The target is a tautomerase domain-containing protein from Trichostrongylidae.

Target sequence: MPMVRVATNLPDKDVPANFEERLTDLLAESMNKPRARIAVEMMAGQRIMHGGVRNPVVLIKVHILYL

Starting nanobody, numbered sequentially along its chain: QVQLVESGGGLVQAGGSLRLSCAASGRTSGVVVMGWFRQAQGKEREFVATIFSLTDVTYYTNSVKGRFTISRDDATNTVYLQMNSLKPEDTAIYYCAAQELSLVLNLTDKNAMDYWGQGTQVTVSS

The predicted pose of the binder on its target:
């Protein structure tokens, strides 16, 4: 079961309420998995630097449970 | 295996307008960022505008804010750049770019883009 954690420096107001649904749909298609088998956690407004600058960045960490 | 095809470039007088189009084809379902970069003669390719499909938020380089508008047609996987109030400084080759979903998405970084079009010339005469 994929467990997906999203961290971003995008402010919360820029993340639509359906973001986790949109990401779940995209991942379900790409992994050929039911939506019910995917969990998505969103953490907006995080302090993130990439390449020495604070431009808009989204970090996506996928943990796949092999049970 | 994403192909990007730009159109709409050309010669225009300062103060004029152009609309660029970029059609994405192939395995596009994983593409989450699309946008435009430009390269003036003798300069490095620079960020112009991107749209992030998971938020629908748009990002612009400062020099084009208020003049350029990026938009996306979800049904056709096509991105547009409406360029108004064009200046000679906007003269460049404009490249469409796309980024697939990955562990690190940088929404404005040329080095994060996975696919590039061949470019379309925009020339703004004074």
């Amino acid at each position: 079961m994929p467990m997906v954690r999203v961290a971003t420096n995008l402010p919360d107001k820029d993340v639509p309420a359906n973001f986790e649904e949109r990401l779940t749909d995209l991942l379900a298609e790409s992994m050929n998995k039911p939506r019910a088998r995917i969990a998505v956690e969103m953490m907006a407004g995080q302090r993130i630097m990439h390449g020495g600058v604070r431009n808009p960045v989204v970090l996506i960490k996928v943990h796949i449970l092999y049970l | 295996q994403v192909q990007l095809v730009e159109s709409g470039g050309g010669l225009v007088q300062a103060g004029g307008s152009l609309r660029l189009s970029c059609a994405a084809s192939g395995r596009t379902s994983g593409v989450v960022v699309m946008g435009w970069f430009r390269q003036a003669q003798g300069k490095e390719r620079e960020f112009v505008a991107t749209i992030f499909s998971l938020t629908d938020v748009t990002y612009y380089t400062n020099s084009v804010k208020g003049r350029f508008t990026i938009s996306r047609d979800d049904a056709t996987n096509t991105v547009y750049l409406q360029m108004n109030s064009l200046k000679p400084e906007d003269t460049a080759i404009y490249y469409c770019a796309a980024q697939e979903l990955s562990l690190v998405l940088n929404l404005t970084d040329k080095n994060a883009m996975d696919y590039w079009g061949q470019g379309t010339q925009v020339t703004v005469s004074s």

All structures and binding outcomes here were predicted by computation, and none came from an experiment.

Mutating the binder's Lys110 to Pro left it about as good a binder in the prediction. Neither residue made steady contact with the target from this CDR3 position. The starting design remained the reference, the best design so far, on which each new variant was built.

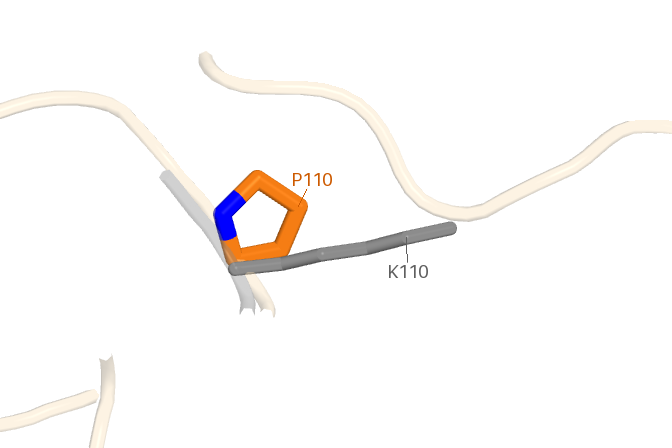
Binder Lys110 to Pro, with the old side chain gray and the new one orange; target residues, blue in close-ups, are too distant to appear here. In every panel, a dashed line is a polar contact in that particular model; the text follows the consensus of the predictions, so the two can differ.

Here is what Thr55 to Leu with Leu103 to Val did to the binder: it lowered predicted affinity sharply. Thr55 in CDR2 had rested against the target's Pro16 and Phe19, while Leu103 in CDR3 shared a backbone hydrogen bond with target Ile60. The variant could not be placed reliably on the target, and neither mutation could be blamed alone.

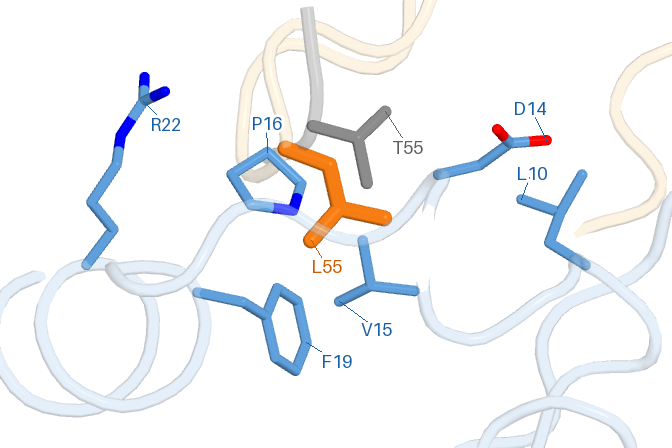
Binder Thr55 to Leu, near target Leu10, Pro16, Phe19 and Arg22.

Leu107 to Tyr was predicted to be strongly affinity-reducing. The binder's leucine had nestled against target Leu10 and Pro56, with its backbone hydrogen-bonded to that of Pro56. No trustworthy complex emerged with tyrosine, whose larger, rigid ring may not have fitted against these loop residues.

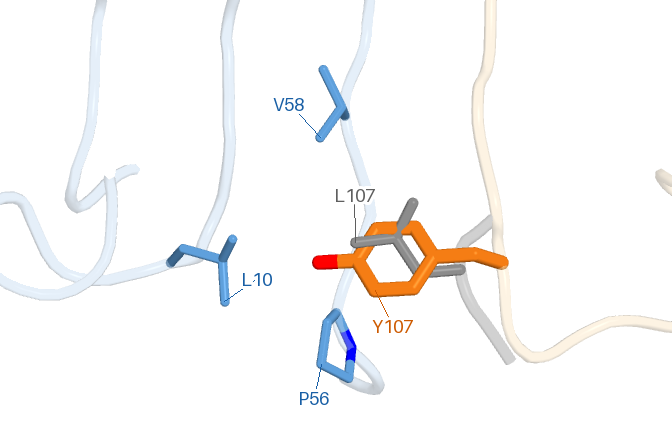
Binder Leu107 to Tyr, beside target Leu10, Pro56 and Val58.

With Asn106 to Asp and Thr108 to Gly, the binder's modelled grip tightened. Asn106 had hydrogen-bonded to target His50 and touched target Val57; aspartate kept both contacts and added a hydrogen bond to target Asn55. Glycine gave up threonine's contact with target Pro56.

Elsewhere, binder Tyr59 also gained a hydrogen bond to Asn55, while binder Asp56 lost its salt bridge to target Arg22. The richer polar network plausibly outweighed the losses, though the two mutations were not separated. This variant became the reference.

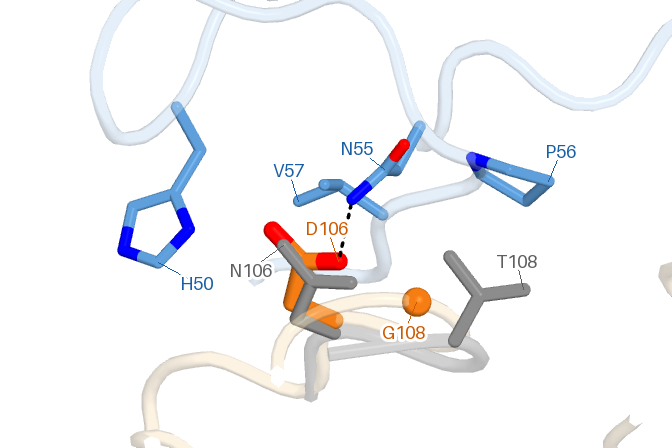
Binder Asn106 to Asp and Thr108 to Gly, with target His50, Asn55, Pro56 and Val57.

The variant carrying Ser53 to Thr and Asp106 to Gly, modelled with the target, was seemingly a far weaker binder. Ser53 had made a backbone hydrogen bond to target Arg22, and Asp106 had linked target His50 and Asn55. No dependable binding arrangement was found. Losing the aspartate's bonds was a likely cause, but the threonine may have contributed.

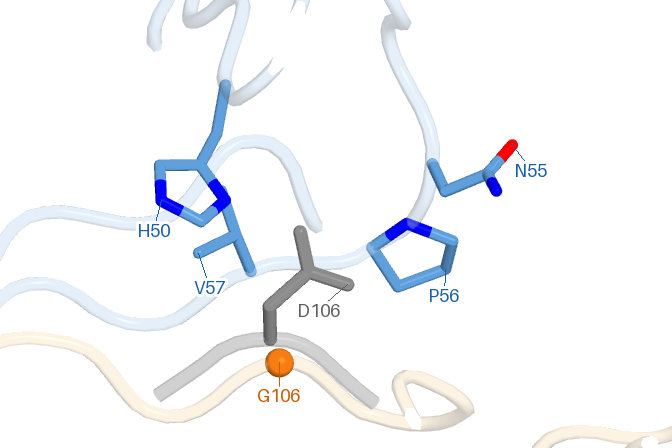
Binder Asp106 to Gly, with target His50, Asn55, Pro56 and Val57.

Relative to the reference, Leu54 to Ser was predicted to strongly disfavor complex formation. This CDR2 leucine had lain against Phe19 and Arg22 on a target helix. Serine made a backbone hydrogen bond to Arg22, but binder Ser53 lost its own, and the leucine's packing vanished. A small polar side chain apparently could not cover this surface.

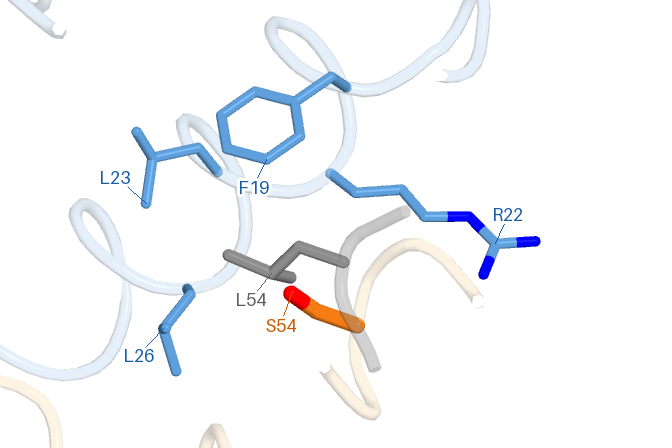
Binder Leu54 to Ser, facing target Phe19, Arg22, Leu23 and Leu26.

Leu105 to Ile left the nanobody a stronger predicted binder. Both residues paired backbones with target Val58 and packed against it, so the local contacts did not explain the gain. Isoleucine's preference for extended strands may have helped, as may a new contact between binder Leu101 and target Leu27. The mutation was carried forward.

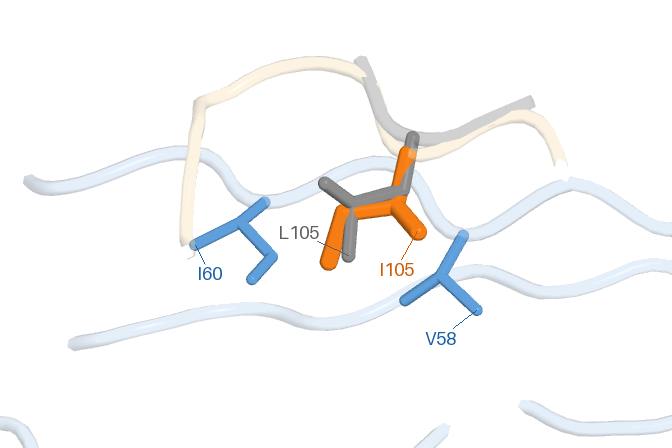
Binder Leu105 to Ile, alongside target Val58 and Ile60.

Together, Phe52 to Gly, Val57 to His and Leu103 to Met raised the binder's computed affinity. Glycine surrendered the ring's contacts with target Phe19 and Val58. Histidine kept valine's contact with target Leu10 and also reached Pro56, while methionine preserved the backbone bond to target Ile60.

Binder Leu54 gained packing against target Arg22 and Leu23, and binder Thr55 against target Leu10, suggesting that CDR2 had settled differently. No single mutation could be credited, and all three entered the reference.

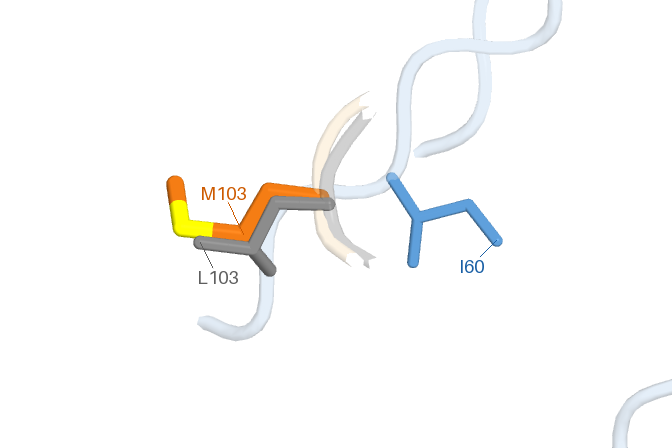
Binder Leu103 to Met, next to target Ile60.

The pairing of Ile105 to Met with Gly108 to Leu was strongly affinity-reducing in the model. Methionine added contact with target Ile60, and leucine lay against target Asn55 and Pro56. However, binder His57 left target Leu10 and Pro56 for Asp14, and binder Tyr59 lost its hydrogen bond to Asn55. The added bulk may have displaced more useful interactions.

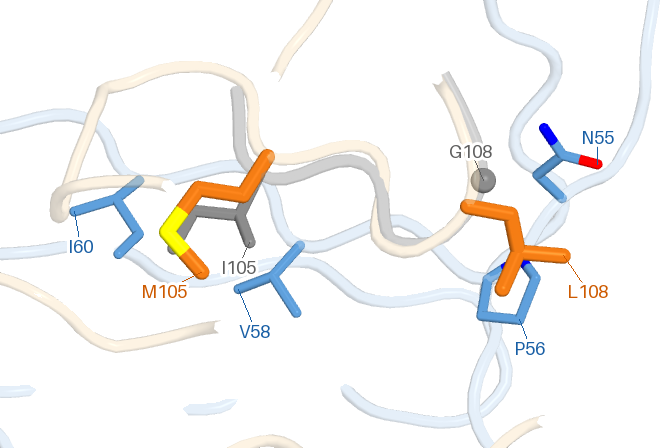
Binder Ile105 to Met and Gly108 to Leu, with target Asn55, Pro56, Val58 and Ile60.

The predicted grip of the Ile105 to Thr variant loosened greatly. The backbone hydrogen bond to target Val58 survived, but the packing against that residue did not. Threonine branches like isoleucine yet is smaller and polar, which suggested that this position needed hydrophobic contact as well as strand geometry.

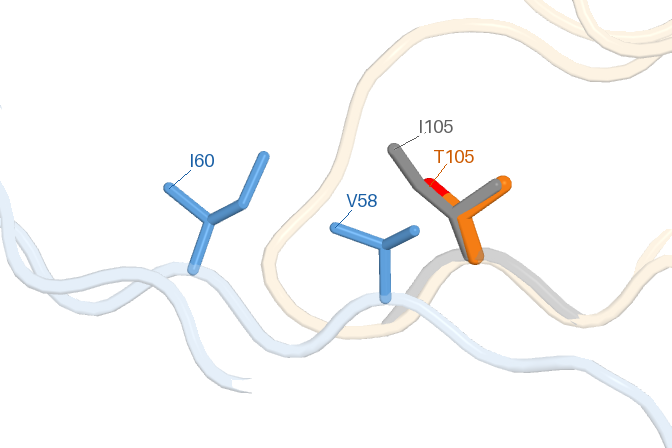
Binder Ile105 to Thr, alongside target Val58 and Ile60.

When modelled, the variant with Leu54 to Val and Ile105 to Arg appeared to be a much weaker binder. Leu54 had covered target Phe19, Arg22 and Leu23, and Ile105 had covered target Val58. The new complex could not be predicted with confidence. Shortening one hydrophobic side chain, putting a charge in place of the other, or both could have been responsible.

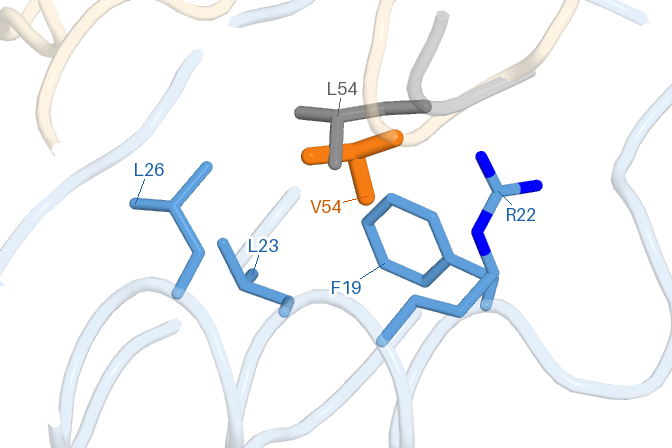
Binder Leu54 to Val, facing target Phe19, Arg22, Leu23 and Leu26.

Compared with the reference, Leu54 to Phe, Leu101 to Gly and Asp109 to Asn heavily disfavored the computed complex. Phenylalanine kept the helix contacts and extended to target Leu26, but glycine abandoned Leu101's hold on that residue, and binder Thr55 lost target Phe19. Position 109 stayed peripheral. The lost packing may have outweighed the ring's additions.

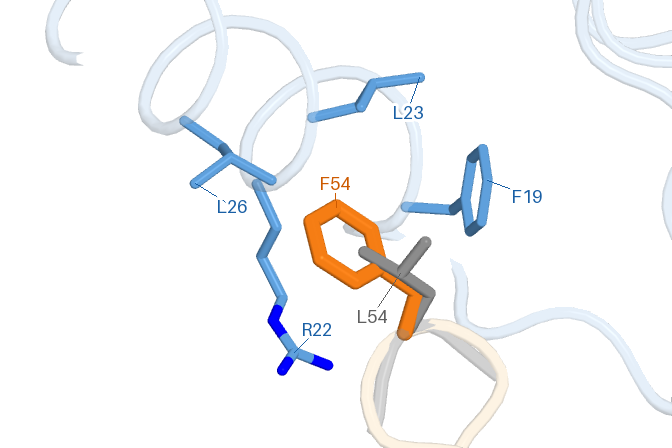
Binder Leu54 to Phe, facing target Phe19, Arg22, Leu23 and Leu26.

Ser102 to Asn left the binder's expected affinity about the same. Both residues only grazed target Ile60, so exchanging these polar side chains probably altered little. The reference was retained.

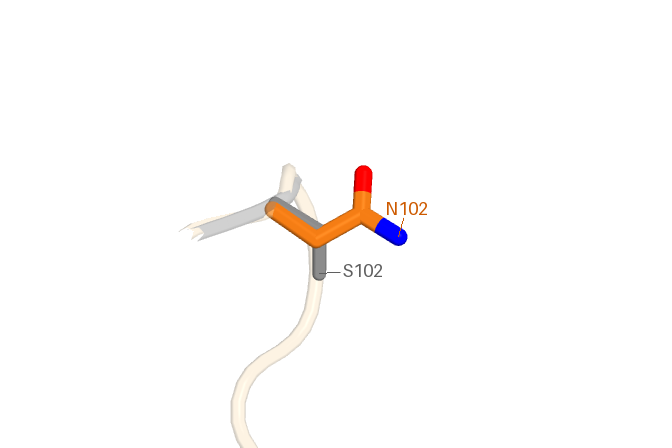
Binder Ser102 to Asn, with no target residue near enough to draw.

Here is what Asp109 to Ile did: it lowered the binder's predicted affinity. Both residues merely brushed target His50 and Asn55, with isoleucine also skimming Gly51. These faint contacts did not account for the decline.

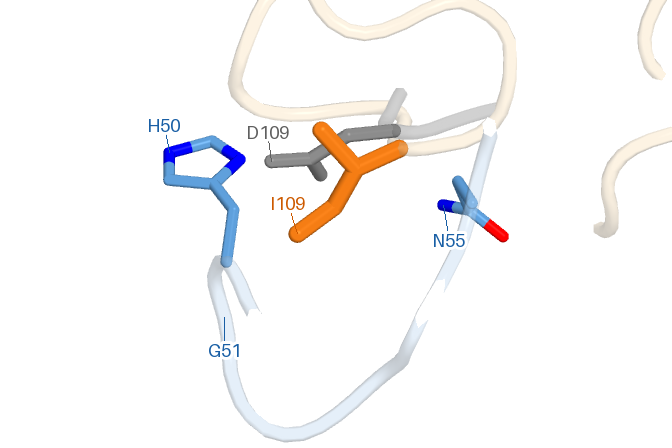
Binder Asp109 to Ile, near target His50, Gly51 and Asn55.

Gly30 to Thr with His57 to Phe was computed to be roughly affinity-neutral. Binder position 30, in CDR1, stayed at the fringe near target Leu26. Phenylalanine kept histidine's contacts with target Leu10 and Pro56 and added Asp14, so either ring seemed acceptable. Neither mutation was kept.

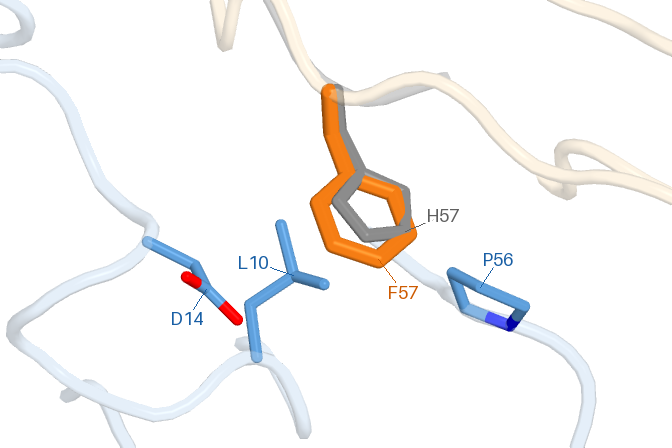
Binder His57 to Phe, beside target Leu10, Asp14 and Pro56.

With Asp106 to Lys, the binder's modelled grip slackened markedly. Lysine still hydrogen-bonded to target His50 but lost the bond to target Asn55 and the packing against target Asn55 and Val57. A long, positive side chain seemed poorly suited to a site that compact asparagine and aspartate had both fitted.

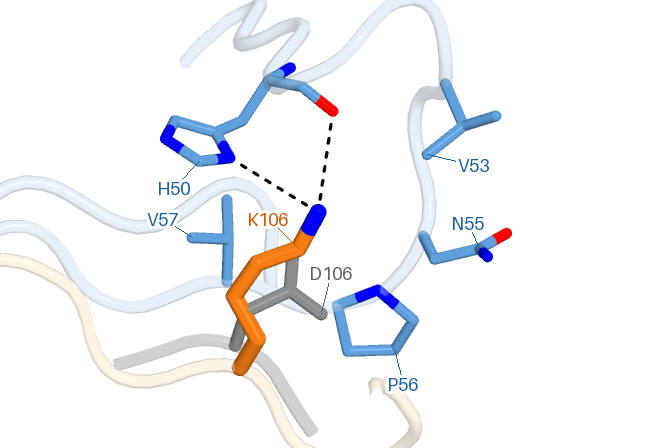
Binder Asp106 to Lys, among target His50, Val53, Asn55, Pro56 and Val57.

The Ser53 to Met and Asp106 to Phe variant, modelled in complex, was seemingly a far weaker binder. Methionine kept the backbone bond to target Arg22, though binder Arg72 now lay near that like charge. Phenylalanine touched target His50 and Val57 without aspartate's hydrogen bonds, and binder Leu107 lost its backbone bond to target Pro56. Both the missing bonds and the repulsion may have mattered.

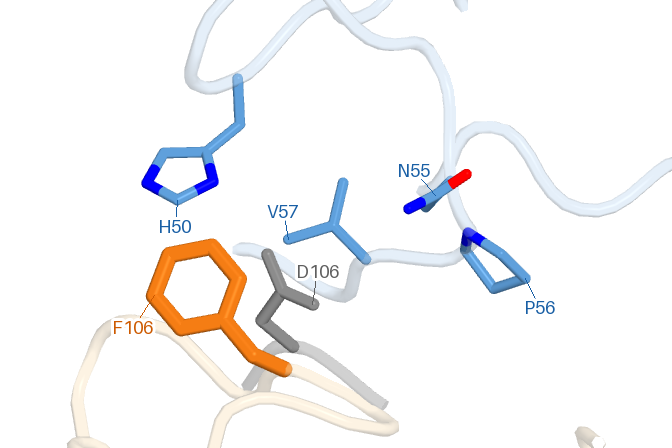
Binder Asp106 to Phe, with target His50, Asn55, Pro56 and Val57.

The best design overall combined Phe52 to Gly, Val57 to His, Leu103 to Met, Leu105 to Ile, Asn106 to Asp and Thr108 to Gly. It was predicted to bind far better than the start. Its interface was modelled with confidence and again included the salt bridge from binder Asp56 to target Arg22.

Final sequence: QVQLVESGGGLVQAGGSLRLSCAASGRTSGVVVMGWFRQAQGKEREFVATIGSLTDHTYYTNSVKGRFTISRDDATNTVYLQMNSLKPEDTAIYYCAAQELSMVIDLGDKNAMDYWGQGTQVTVSS

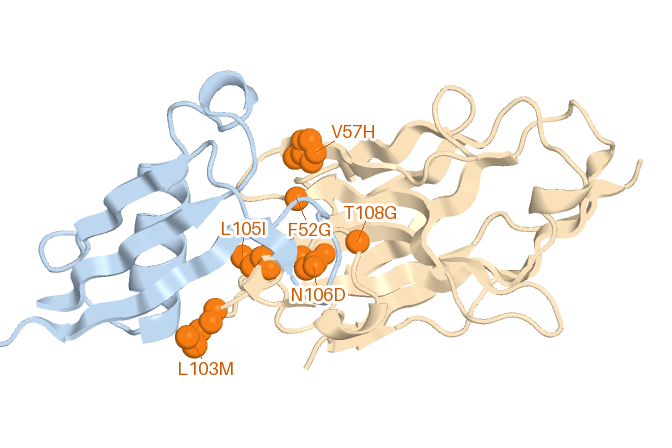
The whole final complex, with the target pale blue, the binder pale orange and side chains that differ from the start as orange spheres.

Against this target, the predictions favored a CDR3 running alongside a target strand, with binder positions 103, 105 and 107 bonded backbone to backbone with target Ile60, Val58 and Pro56. They preferred hydrophobic isoleucine at 105 and leucine over tyrosine at 107. At 106 they favored a compact hydrogen-bonding residue, best seen as aspartate reaching target His50 and Asn55, accompanied by glycine at 108. In CDR2, they favored leucine at 54 against the target helix and accommodated a ring at 57 against target Leu10 and Pro56.

The changes to avoid were small polar residues at binder positions 54 or 105, lysine at 106, tyrosine at 107 and isoleucine at 109. Bulk at 108 and removal of Leu101 were also suspect, although each was seen only in combination with other mutations.